Minibinder mutations against a STAS domain protein

The target was a STAS domain-containing protein from Intrasporangiaceae. Its site was a mostly helical surface where leucines, valines, alanines and a tryptophan lay among serines and positively charged residues.

Target sequence: MTAIDESATYARSTTLREASLTQDLLGLRSTVADVLLSHAGRVVVDVSDLDRPSSSAVAALLWAKRSCARAGVEFEVRGARTSNRDVLRRCGLRLGDGGRQ

Starting binder, 86 residues in three helices: NKEESEKVIKFIAKFMTTELKINIKEKAEDDKLSKKEKKERKKIIKEFAKDFKSGKDKDRKALKILLEMLKEEYEYYKKELKKAKK

Predicted starting complex, target first:
């Protein structure tokens, strides 16, 4: 069995939007905390509503990546628009499905 | 309080640039990155950190939440840097 099999397990997702960043940061913090406390599942952050990633959004994504990595929890970014995929990948963020380029 | 906001912004920018040091040192999934890929990641994150520092219209409430999230990771980062220096 490979790490890919863990994507079939319970995934917790949250959305990150520039227009409601404050609310979404709270949701992101809660989602990560819940997965880390349960010791089960993986974290998915949907960024389909980002036109252009702000520096604040990138900081939040890096936080989530680091927190999950420290706990051995899988983390990925989902829904990145085509224009943002390269910049997000270069930040070290794992992109779902779109990673094939 | 402008001076307090500037301190928070500088801390967050430092976290962004420091995250790369921890990843490289810990041999995480980034051990599989080429030297070119590591350089590119470092460059793009530094560009975002610079943009973060230059931003003037940041949502104060979002900054506070982000700071709280990052403080715990910063303490972890300090511990890892101490281990690496030994």
């Amino acid at each position: 069995m490979t790490a890919i099999d863990e994507s079939a397990t319970y995934a917790r997702s949250t959305t990150l939007r520039e227009a409601s960043l404050t609310q979404d940061l709270l949701g992101l913090r809660s989602t990560v905390a819940d997965v880390l406390l349960s010791h089960a599942g993986r974290v998915v952050v949907d960024v389909s509503d980002l036109d252009r990633p702000s520096s604040s959004a990138v900081a939040a994504l890096l936080w989530a990546k680091r927190s999950c990595a420290r706990a051995g929890v899988e983390f990925e970014v989902r829904g990145a628009r085509t224009s943002n995929r390269d910049v997000l990948r270069r930040c070290g963020l794992r992109l779902g499905d779109g990673g094939r380029q | 309080n402008k001076e307090e906001s500037e301190k928070v912004i500088k801390f967050i920018a430092k976290f962004m640039t420091t995250e790369l040091k921890i990843n490289i040192k810990e041999k995480a999934e980034d051990d599989k990155l080429s030297k070119k890929e590591k350089k590119e990641r470092k460059k793009i994150i530094k560009e975002f950190a610079k943009d973060f520092k230059s931003g003037k219209d940041k949502d104060r409430k979002a900054l506070k939440i982000l700071l709280e999230m990052l403080k715990e990771e910063y303490e972890y980062y300090k511990k890892e840097l101490k281990k690496a220096k030994k």

Nothing here rests on measurement; every structure and outcome was predicted. Each candidate was made from the incumbent, the best design up to that point, and its mutations were carried forward only if it became the new incumbent.

Candidate 1. D51L and M69Y were tried together. Binder D51 had hydrogen-bonded to target S55, while binder M69 lay against target L25, R29 and W63. Next to the incumbent, the variant was predicted to bind worse. Leucine touched S55 without a hydrogen bond, and tyrosine bonded to the L25 backbone while staying against R29 and W63. Binder K58 lost its bond to S55, and binder E68 its salt bridge to R29. These polar losses may explain the decline, though neither mutation was isolated.

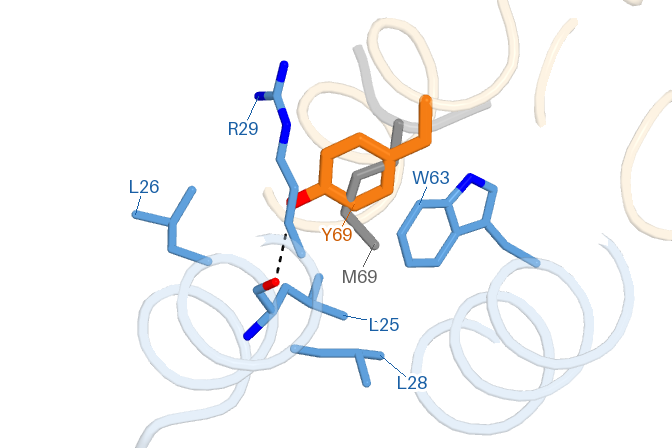
M69Y, with the old side chain gray, the new one orange, and target L25, L26, L28, R29 and W63 blue. Here and below, any dashes link polar atoms that lie close in one sampled model; a bond that most other predictions lack is treated as absent in the text.

Candidate 2. F48D changed a helix 2 residue nestled among target S54, S55, V58, V87 and C91. The computed affinity, set against the incumbent, came out far behind. The variant could not be placed reliably on the target. Burying a carboxylate in this partly hydrophobic patch probably meant stripping away its water with no opposite charge to compensate.

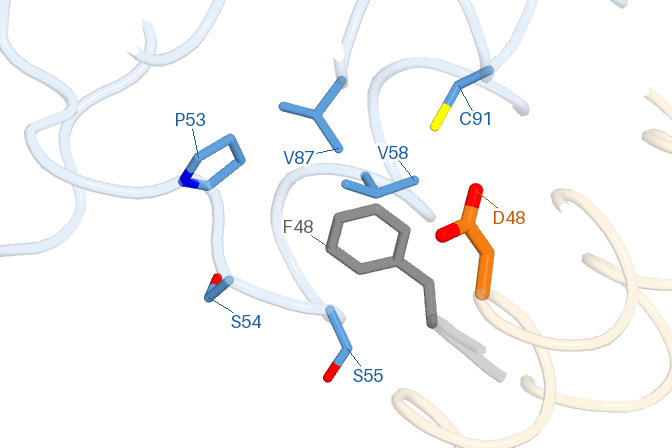
F48D laid onto the earlier design's pose, beside target S54, S55, V58, V87 and C91.

Candidate 3. Y76F removed the hydroxyl from a helix 3 ring that rested on target R70. No real effect on affinity was expected. Phenylalanine kept that contact, suggesting that the ring sufficed. Elsewhere, binder R41 drew away from target K65, C91 and G92.

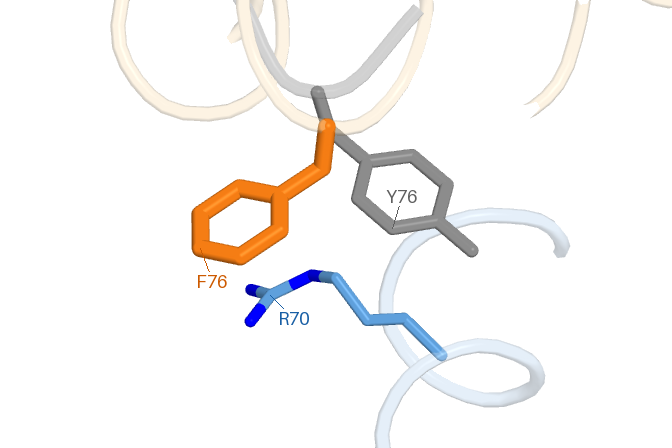
Y76F beside target R70.

Candidate 4. R41D and F48L both altered helix 2. Binder R41 had touched target R90, C91 and G92, close to the similarly charged target K65, while binder F48 occupied the patch around target V58 and V87. The double mutant was predicted to bind more avidly and became the incumbent. Aspartate formed a salt bridge with R90, and leucine met target S55 and V58. Binder E19 and L20 gained contact with target L62, and L20 also with C91. Trading repulsion for attraction plausibly helped, as might a smaller hydrophobe, but their contributions could not be separated.

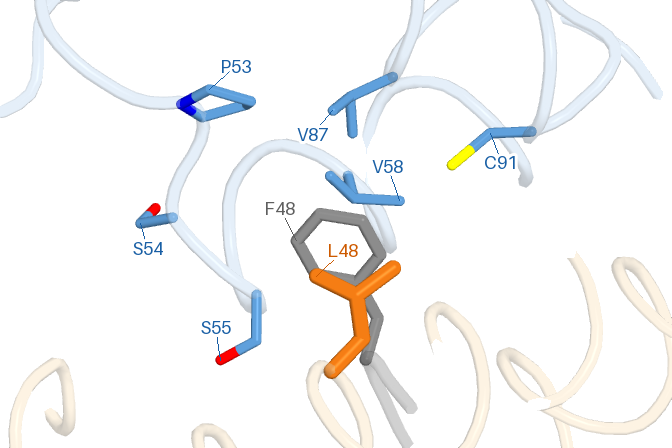
F48L among target S54, S55, V58, V87 and C91.

Candidate 5. K27P replaced a helix 1 lysine that only grazed target R90. In the prediction, the variant bound worse than the incumbent. Proline made no lasting target contact, and binder L48 slipped off target S55, although binder E73 reached target R66. Proline lacks the amide hydrogen that helices use for backbone bonding, so the cost probably arose in the binder's own fold.

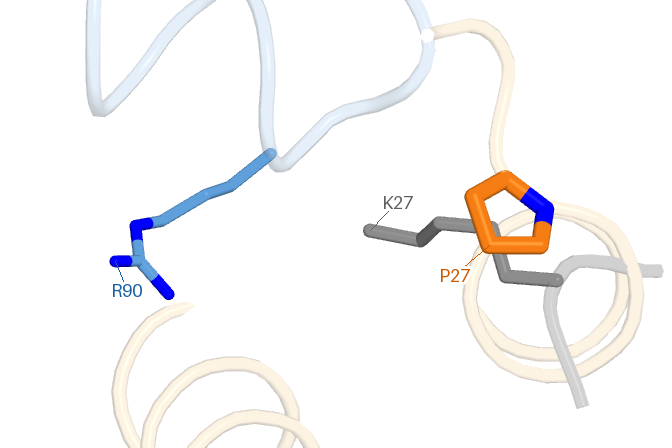
K27P near target R90.

Candidate 6. D51S shortened the helix 2 residue that hydrogen-bonded to the backbone and side chain of target S55. The modelled affinity came out behind the incumbent's. Serine hardly reached S55, and binder L48 exchanged its packing there for a backbone hydrogen bond. Aspartate's reach and carboxylate oxygens apparently suited this partner better than a short hydroxyl did.

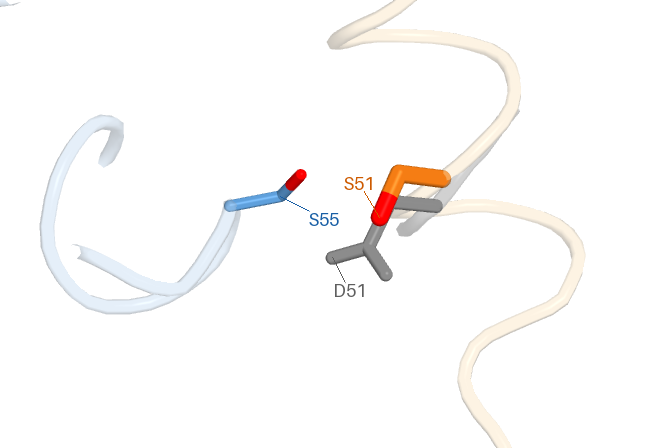
D51S beside target S55.

Candidate 7. F15L changed a helix 1 ring lying against target L62 and W63. The predicted effect on affinity was detrimental. Leucine held no steady contact with the target, and binder N23 moved its hydrogen bonding from the backbone of target R90 to target K65 and the C91 backbone. Leucine was probably too short to cover the surface that the ring had reached.

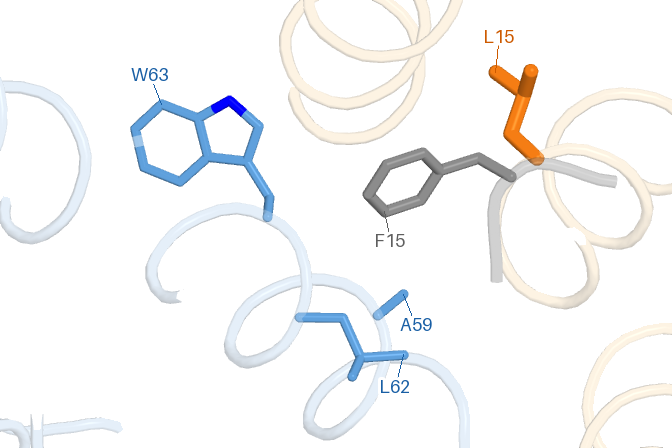
F15L with target A59, L62 and W63.

Candidate 8. I65M and E73T were paired in helix 3. Binder I65 had touched target T22, L25 and L26, while binder E73 hydrogen-bonded to target S67 and formed a salt bridge with target R70. The mutant was expected to bind much as the incumbent did and was not kept. Methionine retained L25 and L26, and threonine gave up the salt bridge but hydrogen-bonded to target W63 and S67. Either both changes mattered little or they offset each other.

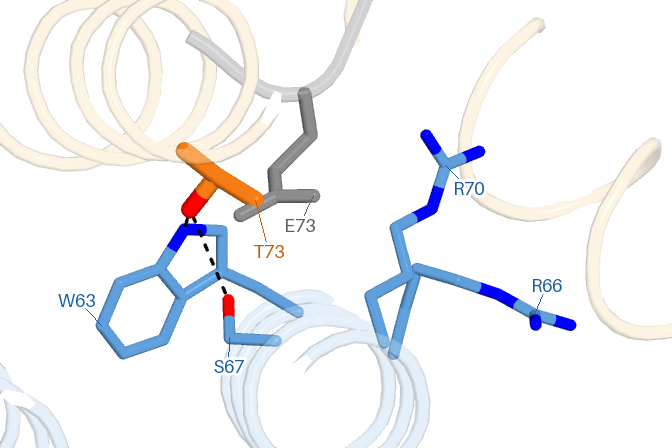
E73T with target W63, R66, S67 and R70.

Candidate 9. E73R reversed the charge of the same glutamate, the partner of target S67 and R70. Next to the incumbent, the variant was predicted to bind about equally well. Arginine merely brushed target L36 and S67. The lost salt bridge seemed to be worth little, as is common for ion pairs exposed to water.

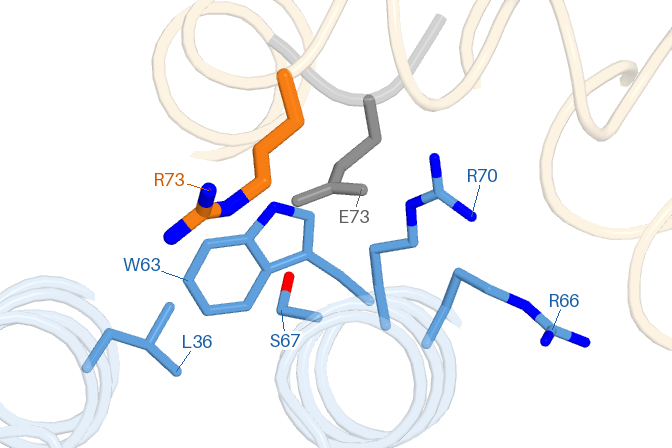
E73R with target L36, W63, R66, S67 and R70.

Candidate 10. I44L altered a helix 2 residue that leaned on target R90. Its computed affinity came out ahead, and the variant became the incumbent. Leucine kept R90 and also reached target V87, while binder E40 exchanged its salt bridge to R90 for a backbone hydrogen bond. Moving the side chain's branch outward probably improved the fit, and leucine's greater preference for helices may have contributed.

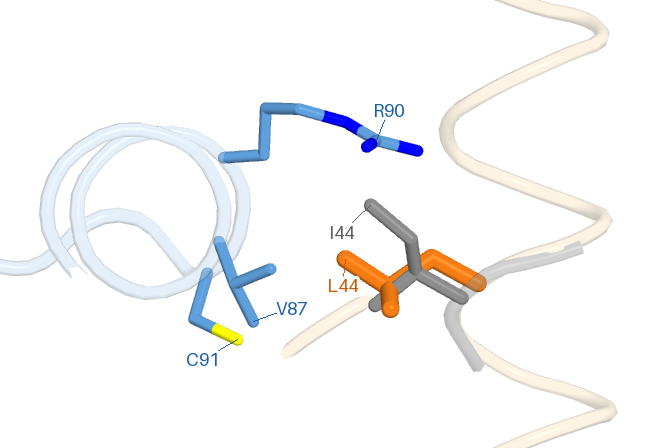
I44L with target V87, R90 and C91.

Candidate 11. F15Y added a hydroxyl to the helix 1 ring on target L62 and W63. The effect on affinity was modelled as detrimental. Tyrosine only skimmed target L62, W63 and R66, although binder A62 gained contact with target L21. The hydroxyl may have been hard to accommodate on this nonpolar surface, displacing the ring.

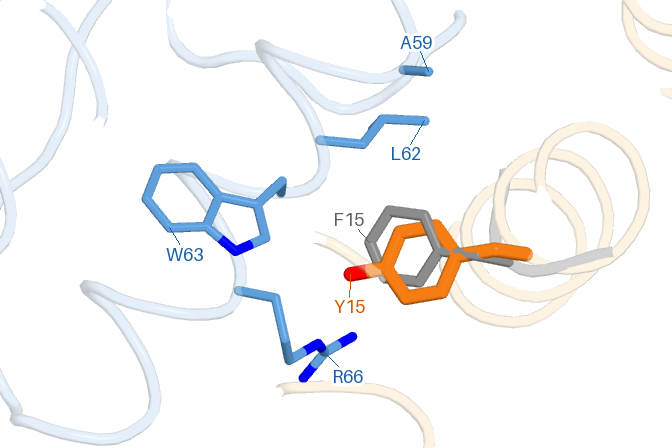
F15Y with target A59, L62, W63 and R66.

Candidate 12. F52M replaced a helix 2 residue that lay over target S55 and S56 and made a backbone hydrogen bond to S55. The mutant was predicted to bind more avidly and took over as incumbent. Methionine kept the interactions with S55 but left S56, and binder A62 gained contact with target L21. A flexible chain may have let the neighboring helices settle better, though the contacts alone offered no clear explanation.

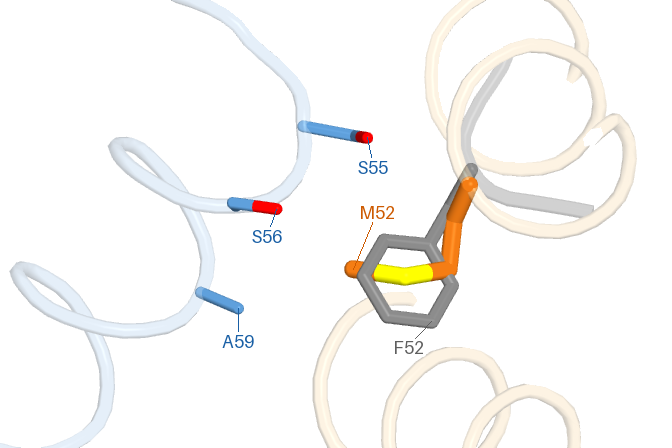
F52M with target S55, S56 and A59.

Candidate 13. E19M changed a helix 1 glutamate that touched target L62 and R66 and formed a salt bridge with the latter. Compared with the incumbent, the variant was computed to bind worse. Methionine still touched both residues but could not pair with the charge. Among other shifts, binder F15 lost target L62 and W63, while binder L66 gained target S56. The missing salt bridge and the dislodged ring were both likely costs.

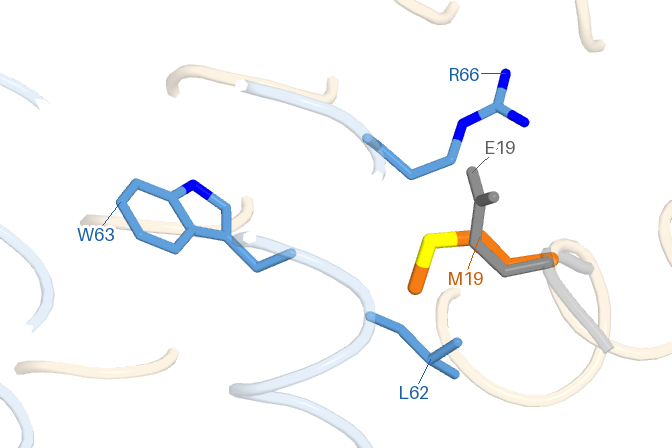
E19M with target L62, W63 and R66.

Candidate 14. L66K replaced a helix 3 leucine seated on target A59 and A60. The predicted affinity came out far behind the incumbent's, and no dependable binding arrangement emerged. Alanines offer a charged amine neither a countercharge nor side-chain hydrogen bonds, so lysine probably could not be buried there.

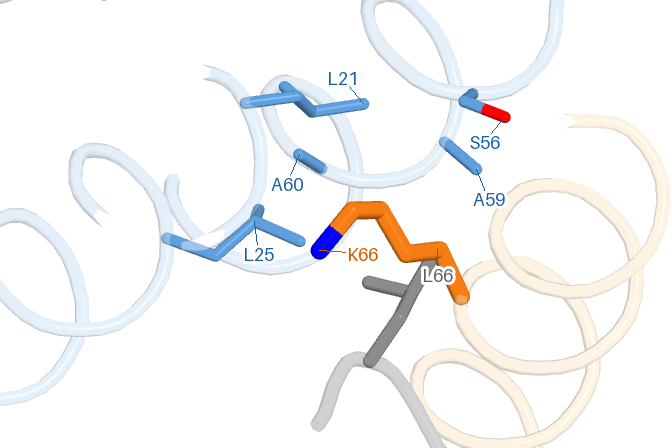
L66K laid onto the earlier design's pose, with target L21, L25, S56, A59 and A60.

Candidate 15. E40M altered a helix 2 residue that made a backbone hydrogen bond to target R90. Essentially no effect on affinity was expected. Methionine lay against R90 in place of that bond, and binder E73 gained packing against target R70. The exchange appeared to be roughly even.

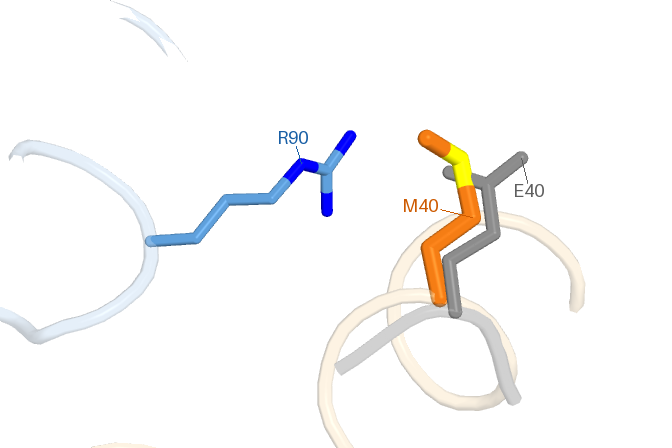
E40M beside target R90.

Candidate 16. L81Y changed a residue late in helix 3 that had no persistent target contact. The mutant was predicted to bind about as the incumbent did. Tyrosine also stayed clear of the target, presumably too distant to matter, although binder D41 gained packing against target R90.

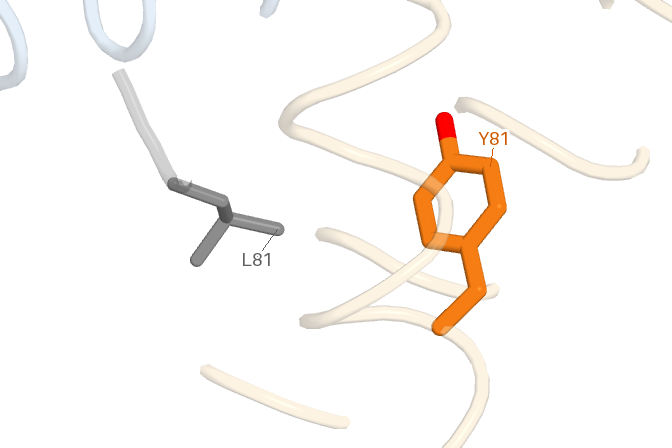
L81Y, with the old binder laid onto the new pose and no target residue near enough to draw.

Candidate 17. M16L replaced a helix 1 methionine resting on target S55, V58 and A59. Next to the incumbent, the variant was modelled as binding about equally well. Leucine kept the same partners, while binder F15 gained target A59 and binder M52 gained target S56. Either medium-sized hydrophobe seemed able to fill this space.

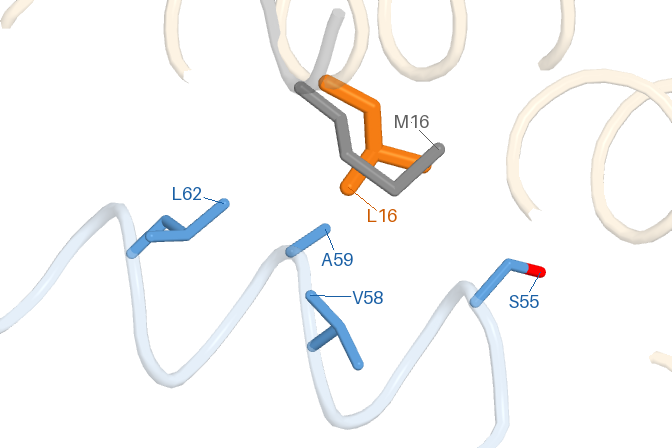
M16L with target S55, V58, A59 and L62.

Candidate 18. F15L in helix 1 was combined with E40D in helix 2. Binder F15 had covered target L62 and W63, and binder E40 made a backbone hydrogen bond to target R90. Set against the incumbent, the computed affinity came out behind. Aspartate kept that bond, but leucine again lost touch with the target. Binder M16 also left target V58 and binder L70 left W63, despite new polar links from binder N23 and E26. Given candidate 7, F15L was the likelier cause.

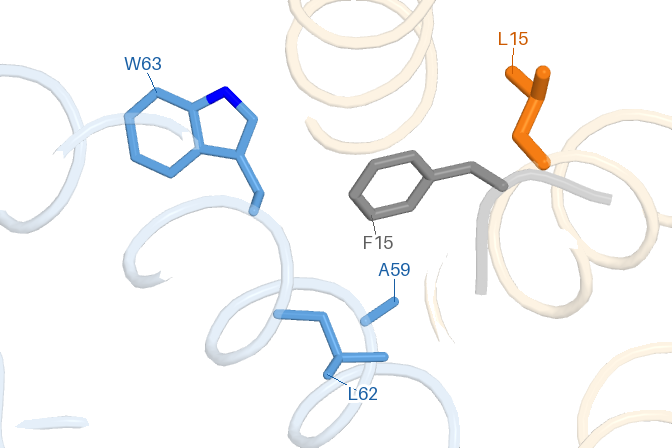
F15L beside target A59, L62 and W63.

Candidate 19. E73F replaced the helix 3 glutamate paired with target R70. No appreciable effect on affinity was predicted, and the incumbent stayed. Phenylalanine settled against target W63 and R66 instead. Together with candidates 8 and 9, this suggested a position tolerant of very different side chains.

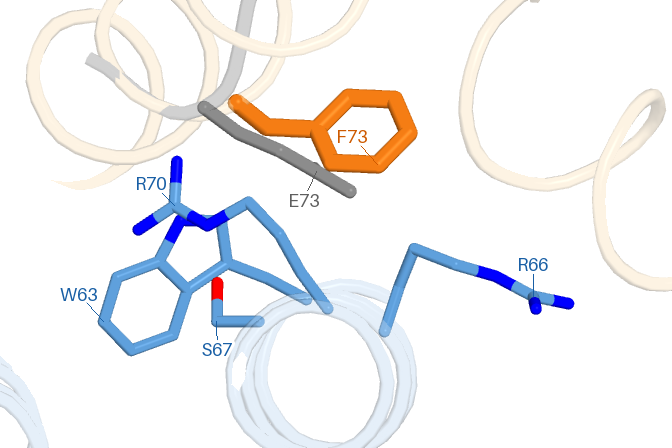
E73F with target W63, R66, S67 and R70.

The best design overall was candidate 12, carrying R41D, I44L, F48L and F52M, all in helix 2. It was predicted to bind far better than the starting design, and its interface was modelled with confidence.

Final sequence: NKEESEKVIKFIAKFMTTELKINIKEKAEDDKLSKKEKKEDKKLIKELAKDMKSGKDKDRKALKILLEMLKEEYEYYKKELKKAKK

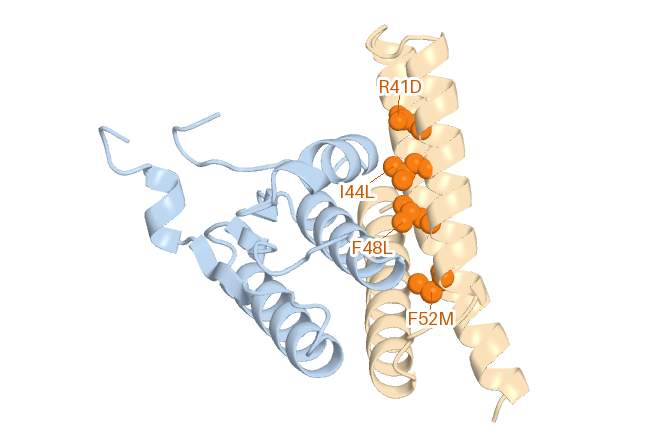
The final complex, with the target pale blue, the binder pale orange and the side chains that differ from the start as orange spheres.

The predictions favored a hydrophobic center with well-fitted side chains. On the binder, this meant phenylalanine at 15 against target L62 and W63, leucine at 66 over target A59 and A60, leucine at 44 against target V87 and R90, and methionine at 52 beside target S55. Methionine and leucine both served at 16. Position 48 called for a hydrophobe, with leucine favored in combination with aspartate at 41.

Around that center, the predictions favored acidic binder residues with specific partners: E19 with target R66, D51 with target S55, and, as part of that joint change, D41 with target R90. Binder positions 40, 73, 76 and 81 tolerated the single mutations tried without benefiting from them. The changes to avoid were, above all, charges at 48 or 66, followed by leucine or tyrosine at 15, loss of the carboxylate at 19 or 51, and proline within helix 1.